Side-chain changes in a minibinder against a Bacillus LXG domain-containing protein

The target, from a Bacillus LXG domain-containing protein, had the sequence: MGKQPLTEEQFSFVQQYVDLLTTIEEGFVYVINSFEDYSKTESDQMLSDIFAALYQVANVNETLQSIFADDIQEVIDRFETVAEQASQLNGFFNDQRMKEQVIKESLYPAFHAWAQEMEQVLAPYVRI

The starting minibinder, of 64 residues, had the sequence: MSKSKEAISIFKKYAGEFQELIKMVDDLKDEDVDEDEIIEAQLLVLPALQKRIRRFLRRSRRRR

The two are predicted to dock like this:
Amino acid sequence: MGKQPLTEEQFSFVQQYVDLLTTIEEGFVYVINSFEDYSKTESDQMLSDIFAALYQVANVNETLQSIFADDIQEVIDRFETVAEQASQLNGFFNDQRMKEQVIKESLYPAFHAWAQEMEQVLAPYVRI
Amino acid sequence: MSKSKEAISIFKKYAGEFQELIKMVDDLKDEDVDEDEIIEAQLLVLPALQKRIRRFLRRSRRRR
Repeated sequence: MGKQPLTEEQFSFVQQYVDLLTTIEEGFVYVINSFEDYSKTESDQMLSDIFAALYQVANVNETLQSIFADDIQEVIDRFETVAEQASQLNGFFNDQRMKEQVIKESLYPAFHAWAQEMEQVLAPYVRI
Repeated sequence: MSKSKEAISIFKKYAGEFQELIKMVDDLKDEDVDEDEIIEAQLLVLPALQKRIRRFLRRSRRRR
């Protein structure tokens, strides 16, 4: 199990965090598919919701450091890579060509890889 | 240098309709409240974000 058993509240918190990462992944897939399927008209709203979720992920990462200490610190720190890819969109959110390129080639791949690592290091502490 | 903080701030800048929920959590962290209170606030916010994203995904699948 980890170094200390999680409280019931901490367990629920970590489980919701992991569930959110899966949902963000599905959201990114929707956005990427929308680049070639114009019937998907909610892409800008989805990307905005993904960014809101990722900001809260960054906030939760700080709380996770207090729960798990050094066990997950390296993976948490690598979230900066995801944020750095997203920062390429600063000032370009209305530039569809730039947005498609950054999301498809940089941001989503970085998020996907990072989220996989987080789910792996958190697996011992959550159901399944 | 604040490279990490600047990068993360991009998420907040484009968070759209959730700006007020984000502010609520940020204000609690700035007020040095107990970590349990921060966790409780996040337990309200995380499901709301998840539900919003999933609602859009379901609408995408209901295409006729």

The site was largely helical. The binder's first helix lay against target F51, Y55 and A83, its second passed A52 and Y55, and its third ran from F13 and V60 to Y30 and the acidic E26, E42 and D49. No binder was made or assayed, and all structures and outcomes were computed. Each trial was compared with the best design so far, called the reference.

In the first trial, the E35D and R59H variant was predicted to keep about the starting affinity. The shorter D35 gave up a hydrogen bond to target S66, and H59 lost the salt bridge to target E42. Neither bond appeared essential, and the reference stood.

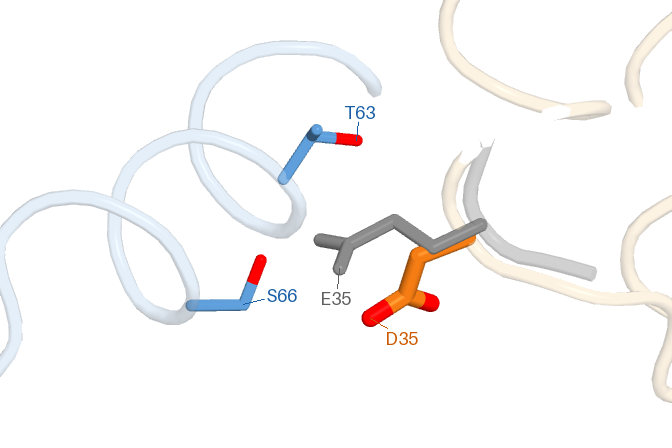
E35D beside target T63 and S66, with the old side chain gray, the new one orange and target residues blue. In every panel, a dashed line is a polar contact in that particular model; the description keeps to bonds found in a majority of the models.

Modelling I22E suggested essentially unchanged binding. Isoleucine in the second helix had rested on target A52 and Y55, whereas glutamate only grazed A52 and Q56. A new contact between binder K29 and target N59 may have compensated. The change was not kept.

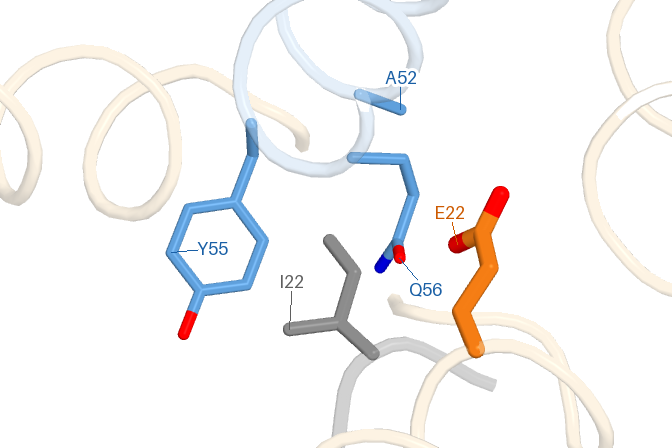
I22E with target A52, Y55 and Q56.

Adding S4N and I10Y to the first helix was expected to weaken binding. N4 still met target E80, but Y10 retained only N90 of the isoleucine's target neighbours, losing A86 and S87. Binder K13 also lost its hydrogen bond to target N90. The ring may have been too bulky, although neither change was isolated, and both were dropped.

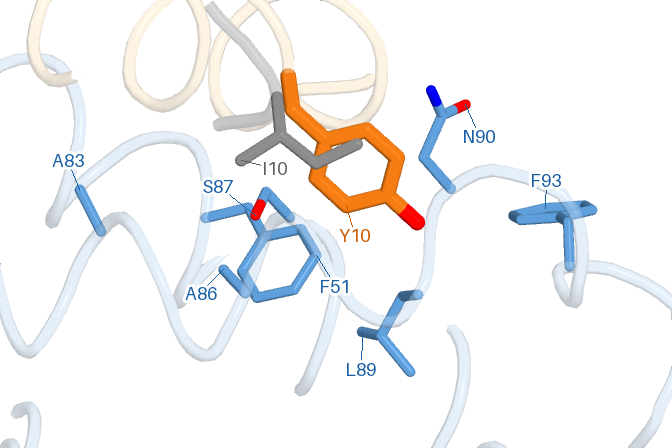
I10Y among target A86, S87, N90 and F93.

The fourth trial considered Y14H with L43R, which improved predicted binding. H14 preserved the contacts with target S48, F51 and F93 but lost a hydrogen bond to G91. In the third helix, R43 stayed against target F13 and hydrogen-bonded to S12, plausibly suiting this partly polar patch better than leucine. The pair entered the reference together, their contributions unresolved.

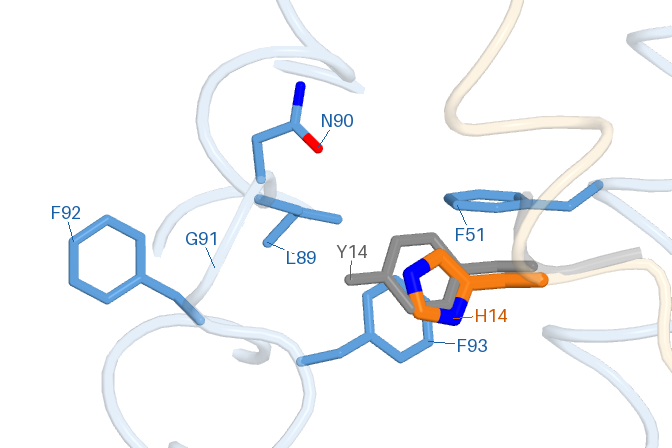
Y14H near target F51, G91 and F93.

On the next prediction, I38V would leave binding much the same. Both side chains merely brushed target T63, so the lost methyl group probably had little to do at the interface. Isoleucine was retained.

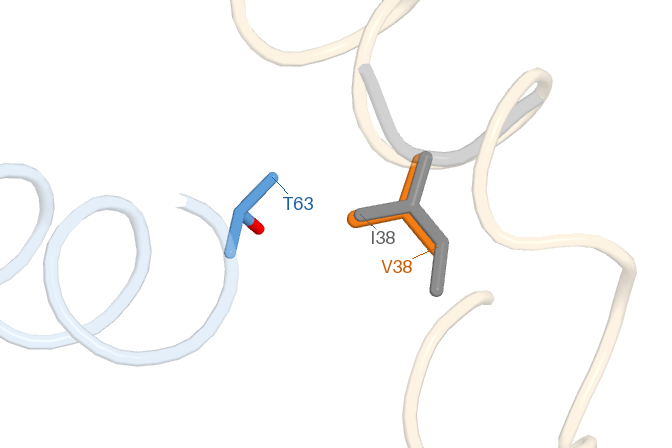
I38V beside target T63.

The L46M and F56I variant was predicted to gain affinity and became the reference. Binder M46 kept the leucine's contacts with target F13, Q16, Y17 and V60 and also reached L20. Binder I56 added target Y30 to E42, Q45 and M46. Either the flexible methionine or the compact isoleucine could have improved the third helix's fit.

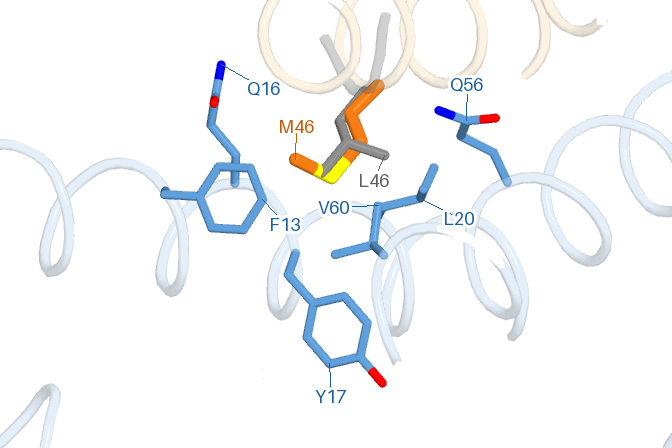
L46M among target F13, Q16, Y17, L20 and V60.

Modelling Q42D with L57R suggested far poorer binding, and both were discarded. Binder Q42 had hydrogen-bonded to target T63 and the N59 backbone, while L57 had lain against target E26, Y30 and M46. The variant could not be placed reliably, leaving its contacts unknown. Introducing charge at either closely packed position may have been costly.

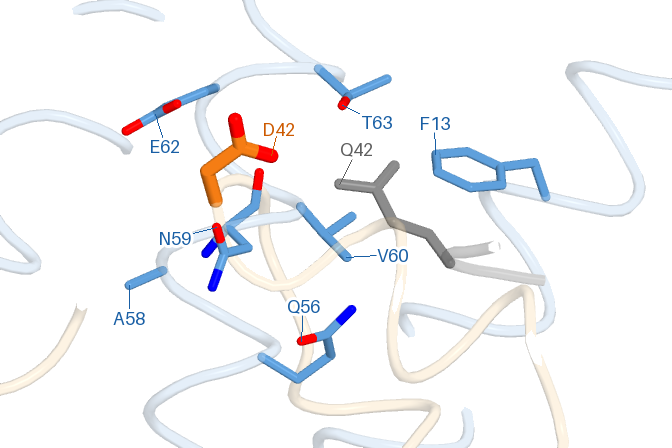
Q42D, laid onto the earlier design's pose, with target F13, N59, V60 and T63.

Introducing I22L was expected to tighten binding. In the reference, the isoleucine now contacted only target Y55, while leucine spanned both Y55 and A52. Moving the branch along the side chain apparently suited this nonpolar surface, and the change was carried forward.

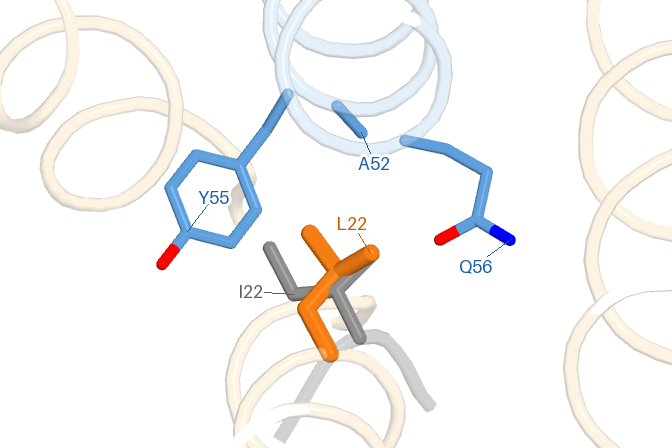
I22L with target A52, Y55 and Q56.

The ninth trial considered A7L with I53L, which left predicted binding about level. L7 reached target E80 and E84, where alanine had only skimmed A83. L53 kept target T23 and D49 but exchanged M46 for I24 and I50. The added contact brought no evident benefit, and neither change was kept.

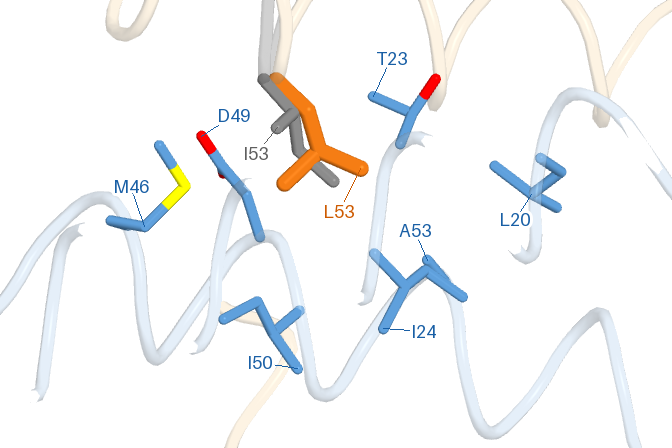
I53L among target T23, I24, M46, D49 and I50.

As predicted, I8G with I38L would make binding weaker, so the reference stood. Glycine surrendered most of the contact with target Y55, while L38 remained as peripheral to target T63 as before. Binder K29 and Q42 also lost hydrogen bonds to target N59. Glycine, which also tends to destabilize helices, was the likelier cause, though it was not tried alone.

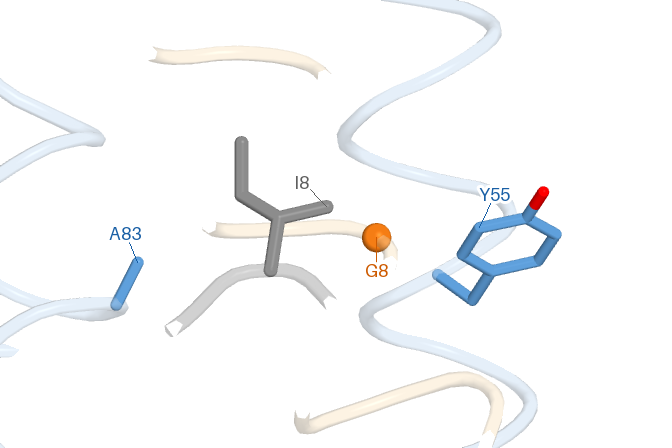
I8G with target Y55 and A83.

The D36S and I53L variant was predicted to roughly match the reference in affinity and was not adopted. Neither residue at binder position 36 held a steady target contact, and L53 again traded target M46 for I24 and I50. Position 53 seemed to accept either isomer.

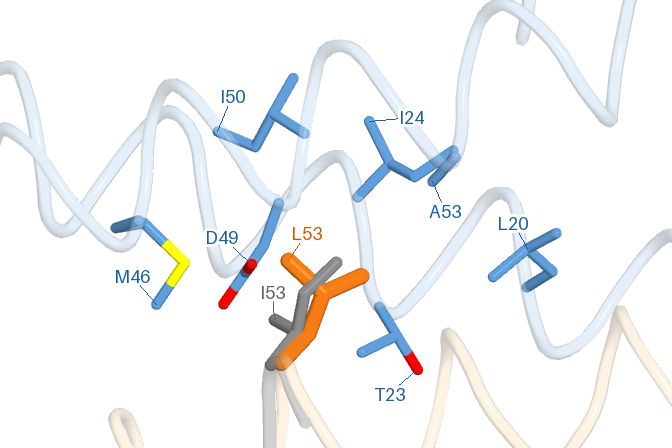
I53L with target L20, T23, I24, M46 and I50.

Modelling S4H suggested little change in binding. Histidine settled against target E80, which serine had scarcely reached, but this contact near the binder's amino terminus seemed to add little. Serine stayed.

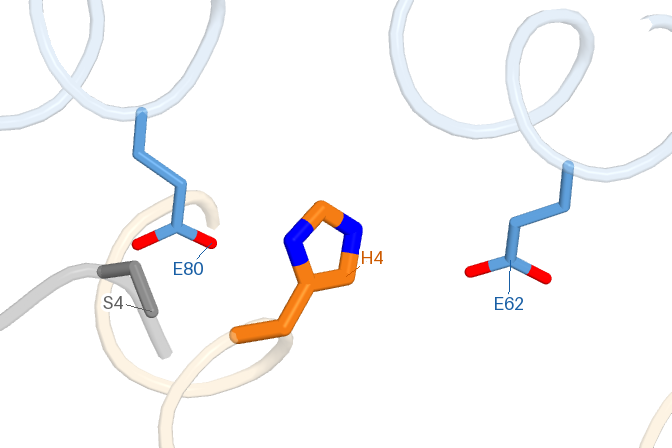
S4H near target E62 and E80, with the old binder laid onto the new pose.

Adding A15M was expected to make binding weaker, and it was rejected. Alanine had sat against target A52, and methionine extended to F51 and Y55 as well. Elsewhere, binder K29 and Q42 lost interactions with target N59, suggesting that the larger side chain disturbed how the other helices sat.

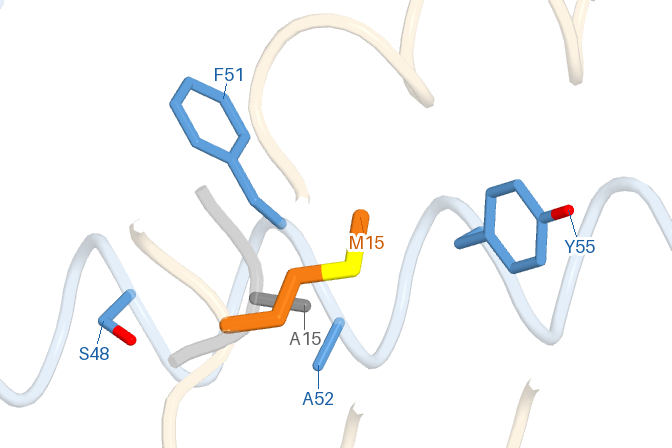
A15M among target S48, F51, A52 and Y55.

The fourteenth trial considered D26E, which made little difference to predicted binding. The longer acid preserved the hydrogen bond to target Y55 and reached N59, but binder Q42 lost a hydrogen bond to that asparagine. Gains and losses may have cancelled, and aspartate was retained.

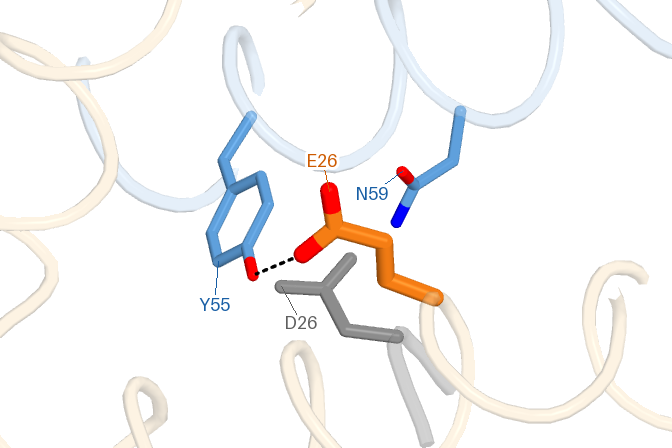
D26E beside target Y55 and N59.

By the next prediction, A7L with I10L would leave binding about the same. L7 met target E84, and L10 exchanged target A86 and F93 for S87 and N90. The first helix apparently tolerated these aliphatic replacements, but neither was carried forward.

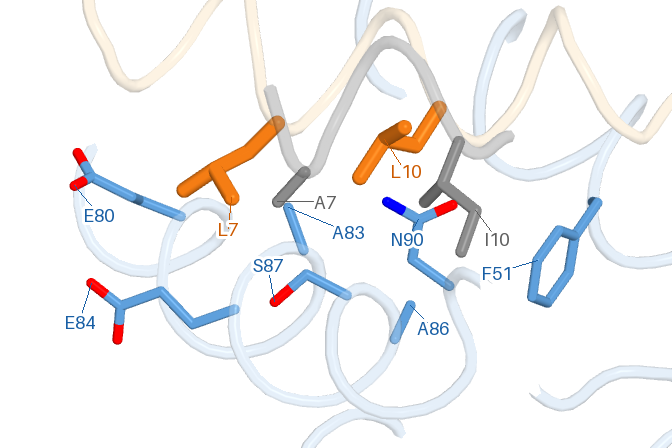
I10L and A7L with target A83, E84, A86, S87 and N90.

The S4D and L49K variant was predicted to lose a great deal of affinity and was discarded. The binder shifted, placing D4 near the like charge of target D44 and drawing binder F11 away from target L54. K49 kept the leucine's target neighbours, A52, A53 and Q56, none of which could balance its charge. Either new charge could have been responsible.

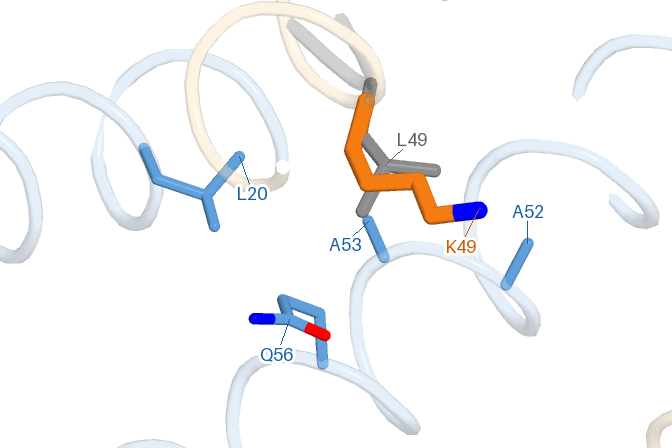
L49K among target L20, A52, A53 and Q56.

Modelling A7L with L22M suggested far poorer binding, and the reference stood. L7 again lay against target E80 and E84, while M22 held target Y55 but lost A52. The earlier neutral pairs containing A7L cast suspicion on methionine. However, I22E had loosened this packing without penalty in the starting design, so the contacts did not explain so large a loss.

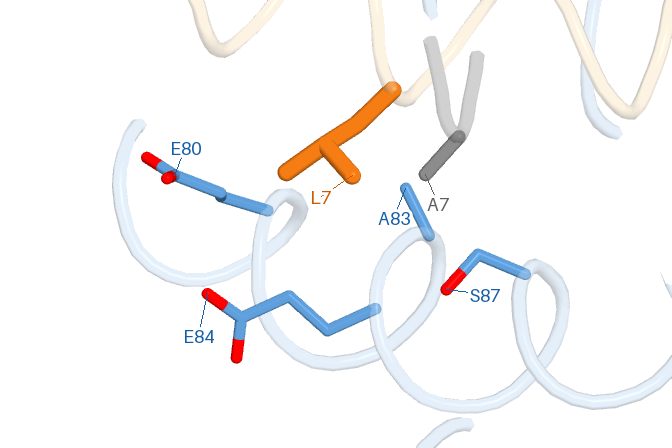
A7L with target E80, A83, E84 and S87.

The best design combined Y14H, I22L, L43R, L46M and F56I, was confidently placed on the target, and was predicted to bind far better than the start. Its sequence was: MSKSKEAISIFKKHAGEFQELLKMVDDLKDEDVDEDEIIEAQRLVMPALQKRIRRILRRSRRRR

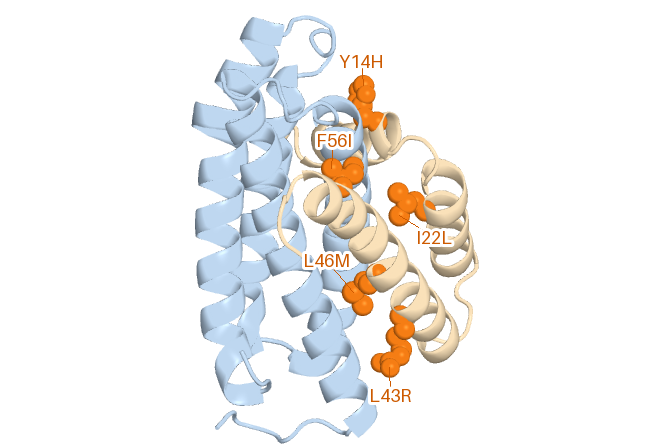
The final complex, with the target pale blue, the binder pale orange and side chains differing from the start as orange spheres.

Overall, the predictions favored a nonpolar binder face with well-placed polar groups. In the first two helices, I8, F11 and L22 gathered around target Y55, with an aliphatic residue at position 10, a small alanine at 15, and the H14 ring against target F51 and F93. In the third, they favored flexible M46 near target L20, L49 over target A52 and A53, either isoleucine or leucine at 53, and I56 and L57 against target Y30. Binder D26, Q42, R43 and Q50 supplied hydrogen bonds, while K29 and R52 paired with target E62 and D49. Support for H14, R43, M46 and I56 in the binder came only from paired changes.

The predictions disfavored methionine at binder position 15 and, with the uncertainty of paired changes, glycine at 8, tyrosine at 10, methionine at 22, aspartate at 4 or 42, and positive charge at 49 or 57. Additional contact alone was a poor guide to predicted binding; side chains that fitted without displacing their neighbours appeared to matter more.